Mutations in a minibinder designed against ribosomal protein bS6

The target was bS6, a protein of the small ribosomal subunit, from a Chloroflexota bacterium. Its binding site comprised a face and an edge of a β-sheet, with adjoining loops and a helix.

Target sequence: MRLYEVAYIVHPEVDEDGVTALTEKVQGWIASAGGTVDKTERLGKKRLAYEIRKQNDGSYVLIQATMNASAPIIVERNLRLNEQILRFMITRTDETAPVATPAPATAEATPVPVETASPEA

Starting binder, 67 residues: QYLLRLARRLAREVPGLSEEEATHMFMDYLMYYVYEIRGEGASTIISREEVERVYEEAKEVIKRLLQ

Co-folded model of the target and the binder:
Amino acid sequence: MRLYEVAYIVHPEVDEDGVTALTEKVQGWIASAGGTVDKTERLGKKRLAYEIRKQNDGSYVLIQATMNASAPIIVERNLRLNEQILRFMITRTDETAPVATPAPATAEATPVPVETASPEA
Amino acid sequence: QYLLRLARRLAREVPGLSEEEATHMFMDYLMYYVYEIRGEGASTIISREEVERVYEEAKEVIKRLLQ
């Protein structure tokens, strides 16, 4: 499982309810591919930096999800087929080194001394 | 929230750029990169390494746009 961020720009003719419905579809595609949606950010309707399909505006959505390496391709295909999405991208964002990097931790071969030393009252 | 974290960093590194503006401009530049450089048939999946390189390019472009 790896951390991904799915970002997309929705056609400006799609109203707030439509963006909600589309976002639920995208979340469903992630779940159907075996992923988990961690967080969804609706960034609002903004002017595009350049015209896309004769549109100067679009609604931006960002979804953080945990997915298998095979899932992003499935999500990409579904996003590409949707006419309401002007642009999209999927970023692999995990910065966590694999657990198999024990060198920084120095092997914990020492039994943990159970005495925190102080007999106490 | 990796992309949002980079956008906040961008807002700190570029005077006169709010966090909201940085987020939208950075996402727009990344979209431009994906669609104009990689082409429309190519994968739209981007590694963290690639985003970090594009971040430096995006920062320079955004600085010029604010001039």

The binder's second helix lay across the sheet, and its short strand paired with target Ile90 and Arg92. All structures and changes in binding described here were predicted, and none was measured. Each variant was built on and compared with the baseline, the best design up to that point. All mutations were in the binder.

Glu20→Arg/Thr23→Asp, in the second helix, left predicted binding about level with the baseline. Arg20 gave up a salt bridge to target Lys46 and sat near the like-charged target Arg47, while position 23 still only grazed target Leu43. The salt bridge therefore seemed dispensable.

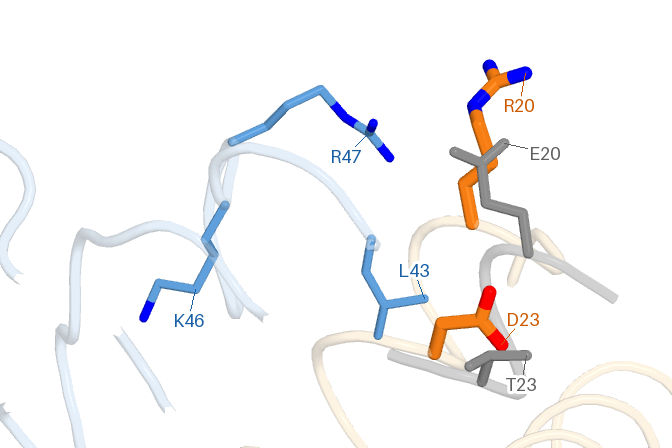
Glu20→Arg/Thr23→Asp near target Leu43, Lys46 and Arg47, with old side chains gray, new ones orange and target residues blue. Here and below, any dashes link polar atoms that lie close in one sampled model; some don't hold up in repeat predictions, and the text doesn't count them.

His24→Asn/Met31→Gln/Thr44→Asp/Arg48→Gln came out far behind in the prediction. Met31 had nestled against target Ala7, Tyr8 and Ile9, and the polar Gln31 reached none of them. Asn24 lost target Tyr60. In the loop, Asp44 gained a salt bridge to target Arg80 but set a negative charge beside target Glu76, where threonine's hydroxyl had hydrogen-bonded. Any of these could have contributed.

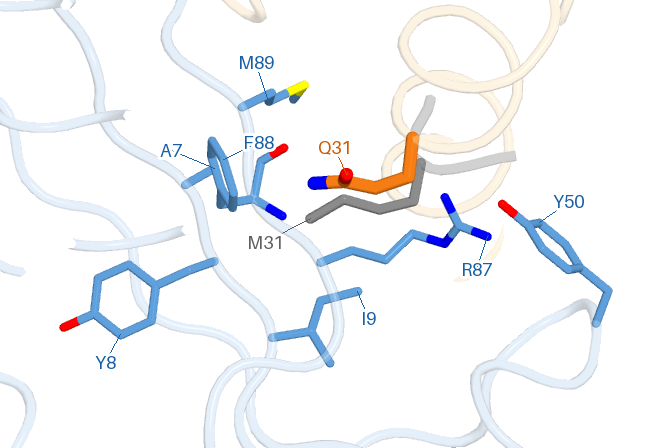
Met31→Gln with target Ala7, Tyr8, Ile9 and Arg87 to Met89.

For Tyr2→Lys/Leu30→Ile/Tyr35→Trp/Ile46→Lys, the predicted effect was strongly negative. The first three positions kept their partners, but Lys46 in the binder's strand lost the backbone pairing with target Ile90 and Arg92. The binder shifted, and its Thr44 no longer bonded to target Glu76. Disruption along the sheet edge was a plausible cause.

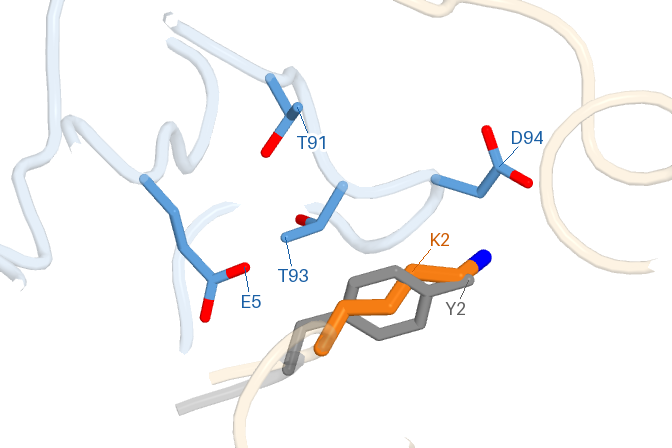
Tyr2→Lys with target Glu5, Thr91 and Thr93.

Gln1→Phe/Met31→Phe/Ala42→Glu/Thr44→Ser made little difference to the prediction. Phe1 traded hydrogen bonds for broad packing on the sheet. Phe31 retained methionine's partners and added target Tyr60, suggesting that another large hydrophobe could fill this spot. Ser44 kept the backbone bonds without threonine's side-chain bond to target Glu76, and Glu42 made only marginal contact.

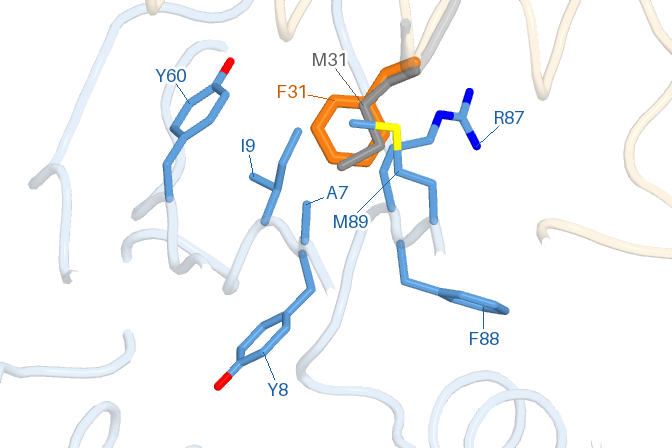
Met31→Phe with target Ala7, Ile9, Tyr60 and Met89.

With Tyr2→Asn/Ile45→Phe, predicted binding was essentially unchanged. Asn2, near the start of the first helix, lost its backbone bond to target Glu5 and its packing on target Thr93. In the strand, Phe45 stayed on target Pro72 and exchanged target Ile73 for Glu76 and Ile90. Both were tolerated, although a gain could have masked a loss.

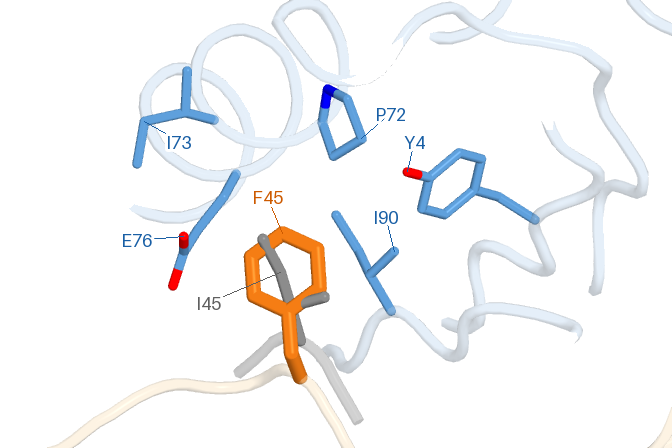
Ile45→Phe with target Pro72, Ile73, Glu76 and Ile90.

Glu20→Val/Tyr35→Gln also finished about even in the prediction. Val20 left the interface, again removing the salt bridge without evident cost. Gln35, late in the second helix, still lay against target Arg87 but lacked tyrosine's hydrogen bond to the backbone of target Phe88.

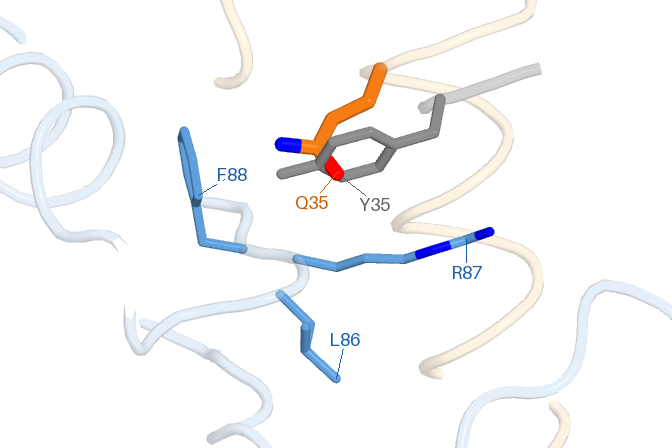
Tyr35→Gln with target Leu86, Arg87 and Phe88.

Tyr2→Phe/Glu21→Ser/His24→Ile/Ile46→Met came out ahead in the prediction and became the baseline. Phe2 added packing on target Thr91, Ile24 took over histidine's contacts with target Lys46 and Tyr60, and Met46 preserved the strand pairing. Position 21 remained outside the interface. Binder Arg48 also gained a hydrogen bond to the backbone of target Thr93, and binder Val51 met target Thr91. A closer fit along that strand may have helped, but no mutation could be credited alone.

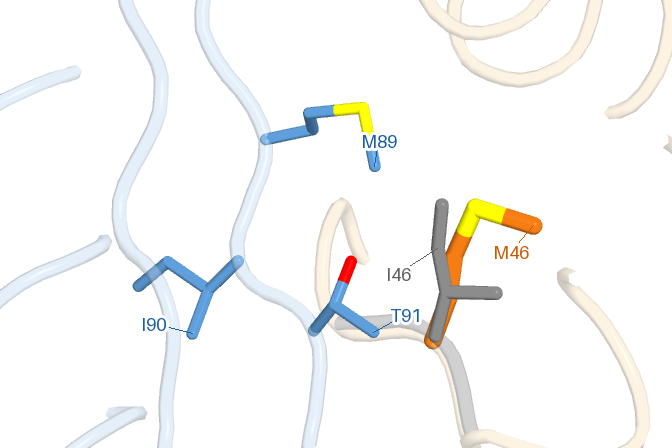
Ile46→Met with target Met89, Ile90 and Thr91.

The predicted effect of Met27→Trp/Leu30→Tyr/Met31→Glu/Gly41→Glu was strongly negative, and no reliable bound arrangement emerged, so new contacts could not be assessed. Positions 27, 30 and 31 had faced a largely hydrophobic patch that included target Ala7, Ile9, Tyr60 and Met89. Burying a carboxylate there, or crowding it with bulky rings, could have prevented docking.

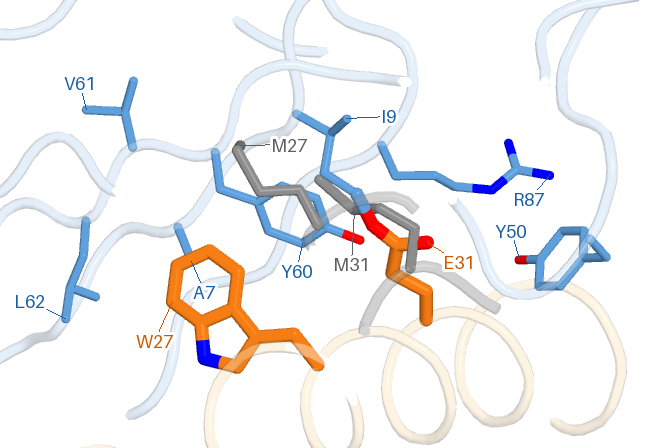
Met31→Glu and Met27→Trp with target Ala7, Ile9, Tyr60 and Leu62.

Val34→Pro/Met46→Ser fell behind in the prediction. Ser46 maintained the strand pairing, while Pro34 lost valine's light contact with target Phe88 and Met89. The binder shifted, parting its Tyr32 from target Tyr50 and breaking the bond from its Tyr35 to target Phe88. Proline lacks an amide hydrogen and may have distorted the second helix.

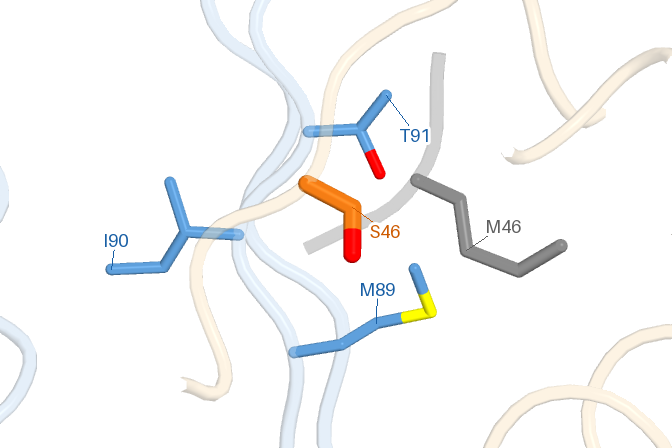
Met46→Ser with target Met89, Ile90 and Thr91.

Glu20→Ile/Ile24→Glu had a negative predicted effect. Ile20 lost the salt bridge, and Glu24 only brushed target Lys46 and Arg47, where isoleucine had packed on target Lys46 and Tyr60. Since earlier variants had tolerated losing that bridge, position 24 was the likelier cause. Nonpolar contact there seemed more useful than a complementary charge.

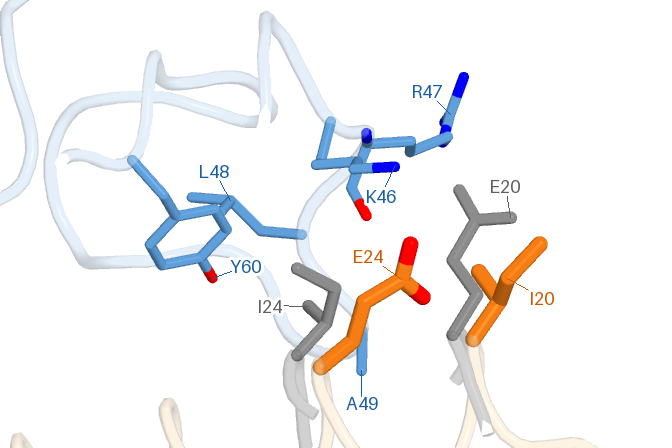
Ile24→Glu and Glu20→Ile with target Lys46, Arg47 and Tyr60.

Phe2→Met/Tyr32→His/Glu36→Val/Ile45→Phe trailed the baseline in the prediction. Met2 lost target Thr91, His32 lost the backbone bond to target Tyr50, and Val36 removed a salt bridge that the baseline made with target Arg87. Phe45 this time left target Pro72 and Ile73 for Tyr4 and Arg92. The cost could not be assigned among these changes.

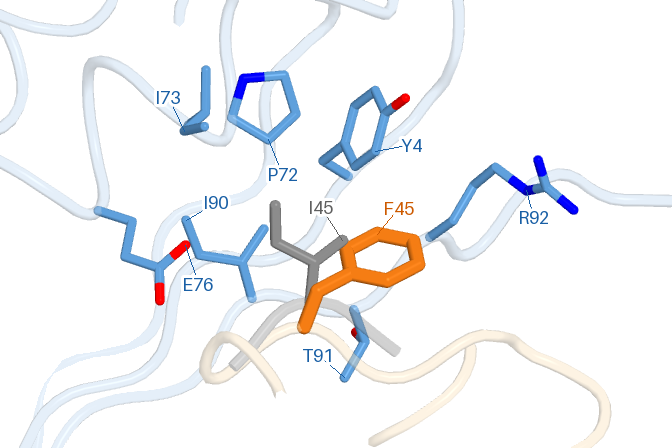
Ile45→Phe with target Tyr4, Pro72, Ile73, Ile90 and Arg92.

Leu4→Val/Leu30→Ala came out behind in the prediction. Val4, in the first helix, scarcely reached target Leu62, on which leucine had packed. Ala30 still touched target Met89, but with only a methyl group. Both shortened a hydrophobic side chain, probably leaving the sheet less well covered.

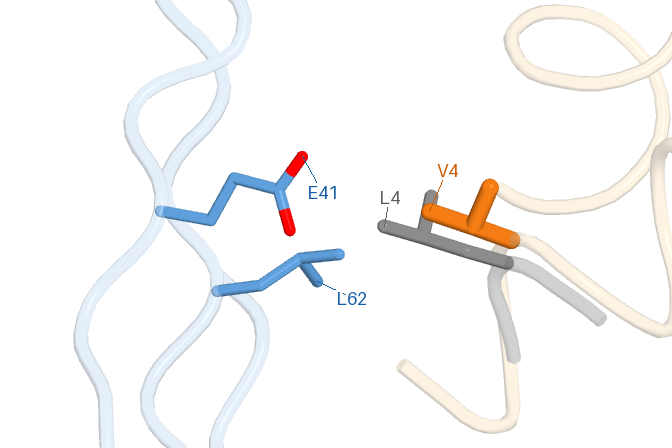
Leu4→Val with target Glu41 and Leu62.

For Ile24→Arg/Asp28→Glu, the predicted effect was negative. Arg24 lost target Tyr60 and placed a positive side chain against target Lys46. The longer Glu28 preserved aspartate's hydrogen bonds to target Ala49 and Tyr60 but lost contact with target Tyr50. Either the charge or a looser fit to this loop could have been responsible.

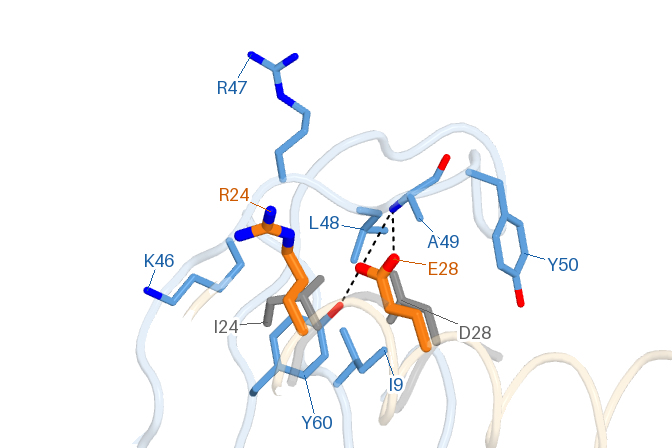
Asp28→Glu and Ile24→Arg with target Lys46, Ala49, Tyr50 and Tyr60.

Leu3→His/Ala42→Tyr ended up behind in the prediction. His3 added hydrogen bonds to target Glu5 and Thr91, and Tyr42 packed and hydrogen-bonded on target Arg80 in place of alanine's backbone bond. Binder Ile45 lost target Glu76 and Ile90. With so much gained, the contacts did not readily explain the result.

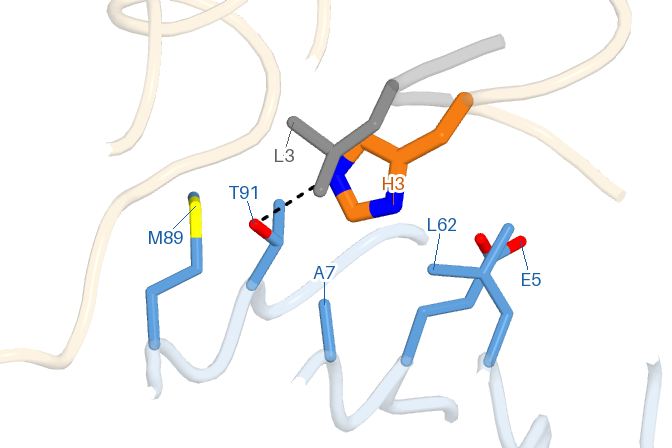
Leu3→His with target Glu5, Leu62 and Thr91.

With Phe26→Leu/Met27→Phe, the predicted effect was positive, and this variant became the baseline. Met27 had packed only on target Tyr60, whereas Phe27 also reached target Ala7, Leu43 and Met89. Binder Ile24 lost target Tyr60. The ring probably filled the hydrophobic patch more completely, though Leu26, which made no steady target contact, may have helped indirectly.

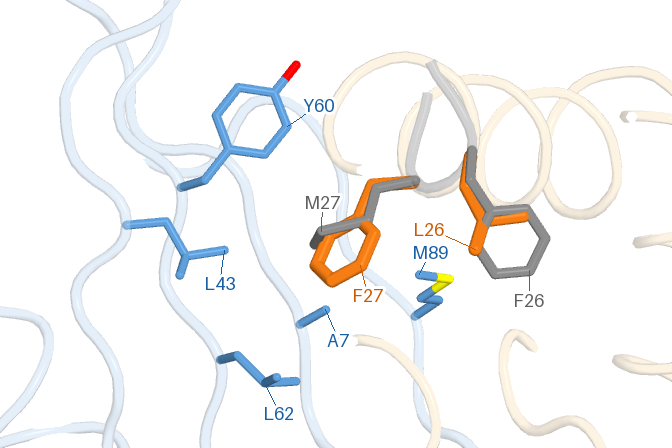
Met27→Phe and Phe26→Leu with target Ala7, Leu43, Tyr60 and Met89.

Glu36→Lys/Ala42→Val dropped far behind in the prediction. Lys36, near the end of the second helix, replaced the salt bridge to target Arg87 with a close approach of like charges. Val42 lost the loop's backbone bond to target Arg80. Repulsion was a likely contributor, but was not isolated from the loop change.

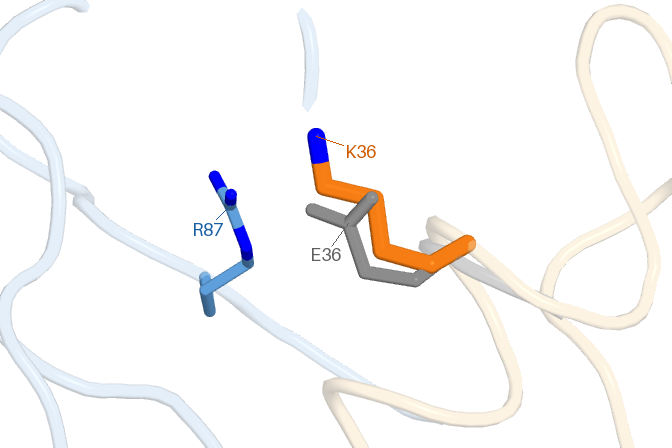
Glu36→Lys with target Arg87.

Asp28→Gln/Thr44→Ser had a large negative effect on predicted binding. Gln28 still bonded to the target loop at Ala49 and Tyr50 but lost target Tyr60. Binder Phe27 also left target Leu43, and binder Tyr32 lost its backbone bond to target Tyr50. Ser44 kept threonine's contacts and had appeared earlier in a neutral variant, which pointed to the loss of Asp28 as the main cause.

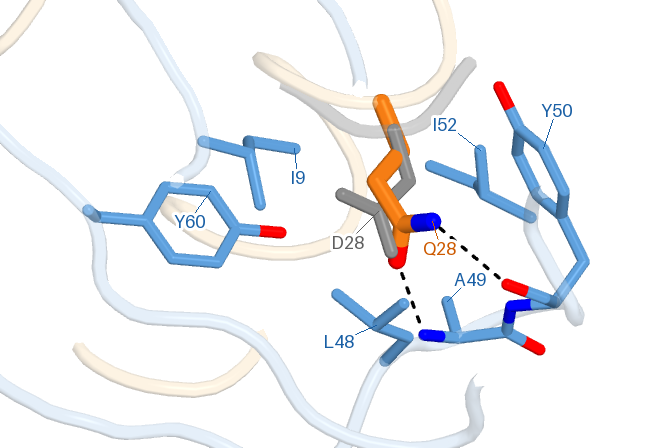
Asp28→Gln with target Leu48, Ala49, Tyr50 and Tyr60.

The best design overall carried Tyr2→Phe/Glu21→Ser/His24→Ile/Phe26→Leu/Met27→Phe/Ile46→Met. It came out far ahead of the starting binder in the prediction, with a confidently modelled interface.

Final sequence: QFLLRLARRLAREVPGLSEESATIMLFDYLMYYVYEIRGEGASTIMSREEVERVYEEAKEVIKRLLQ

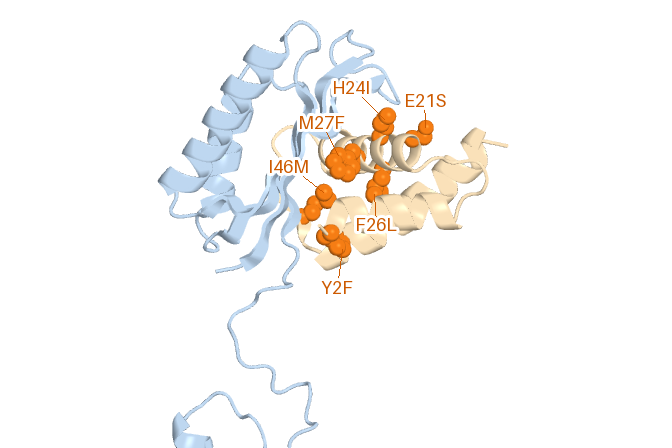
The final complex, with the target pale blue, the binder pale orange and side chains that differ from the start shown as orange spheres.

Overall, the predictions favored hydrophobic coverage of the target's sheet around Ala7, Ile9, Leu43, Tyr60, Leu62 and Met89. In the binder, this meant phenylalanine at 27, methionine or phenylalanine at 31, leucine at 4 and 30, and isoleucine at 24. Around that core, they favored binder Asp28 bonding to target Ala49 and Tyr60, binder Glu36 opposite target Arg87, and a small hydroxyl side chain at 44 beside target Glu76. The favored designs also kept alanine at 42, packed Phe2 on target Thr91 and Thr93, and paired an uncharged strand residue at 46 with target Ile90 and Arg92. Binder position 20 was permissive.

The changes to avoid, each seen only in combination with others, were polar or charged residues at binder positions 24 and 31, shorter side chains at 4 and 30, longer ones at 28, proline within the second helix, and like charges facing target Glu76 or Arg87.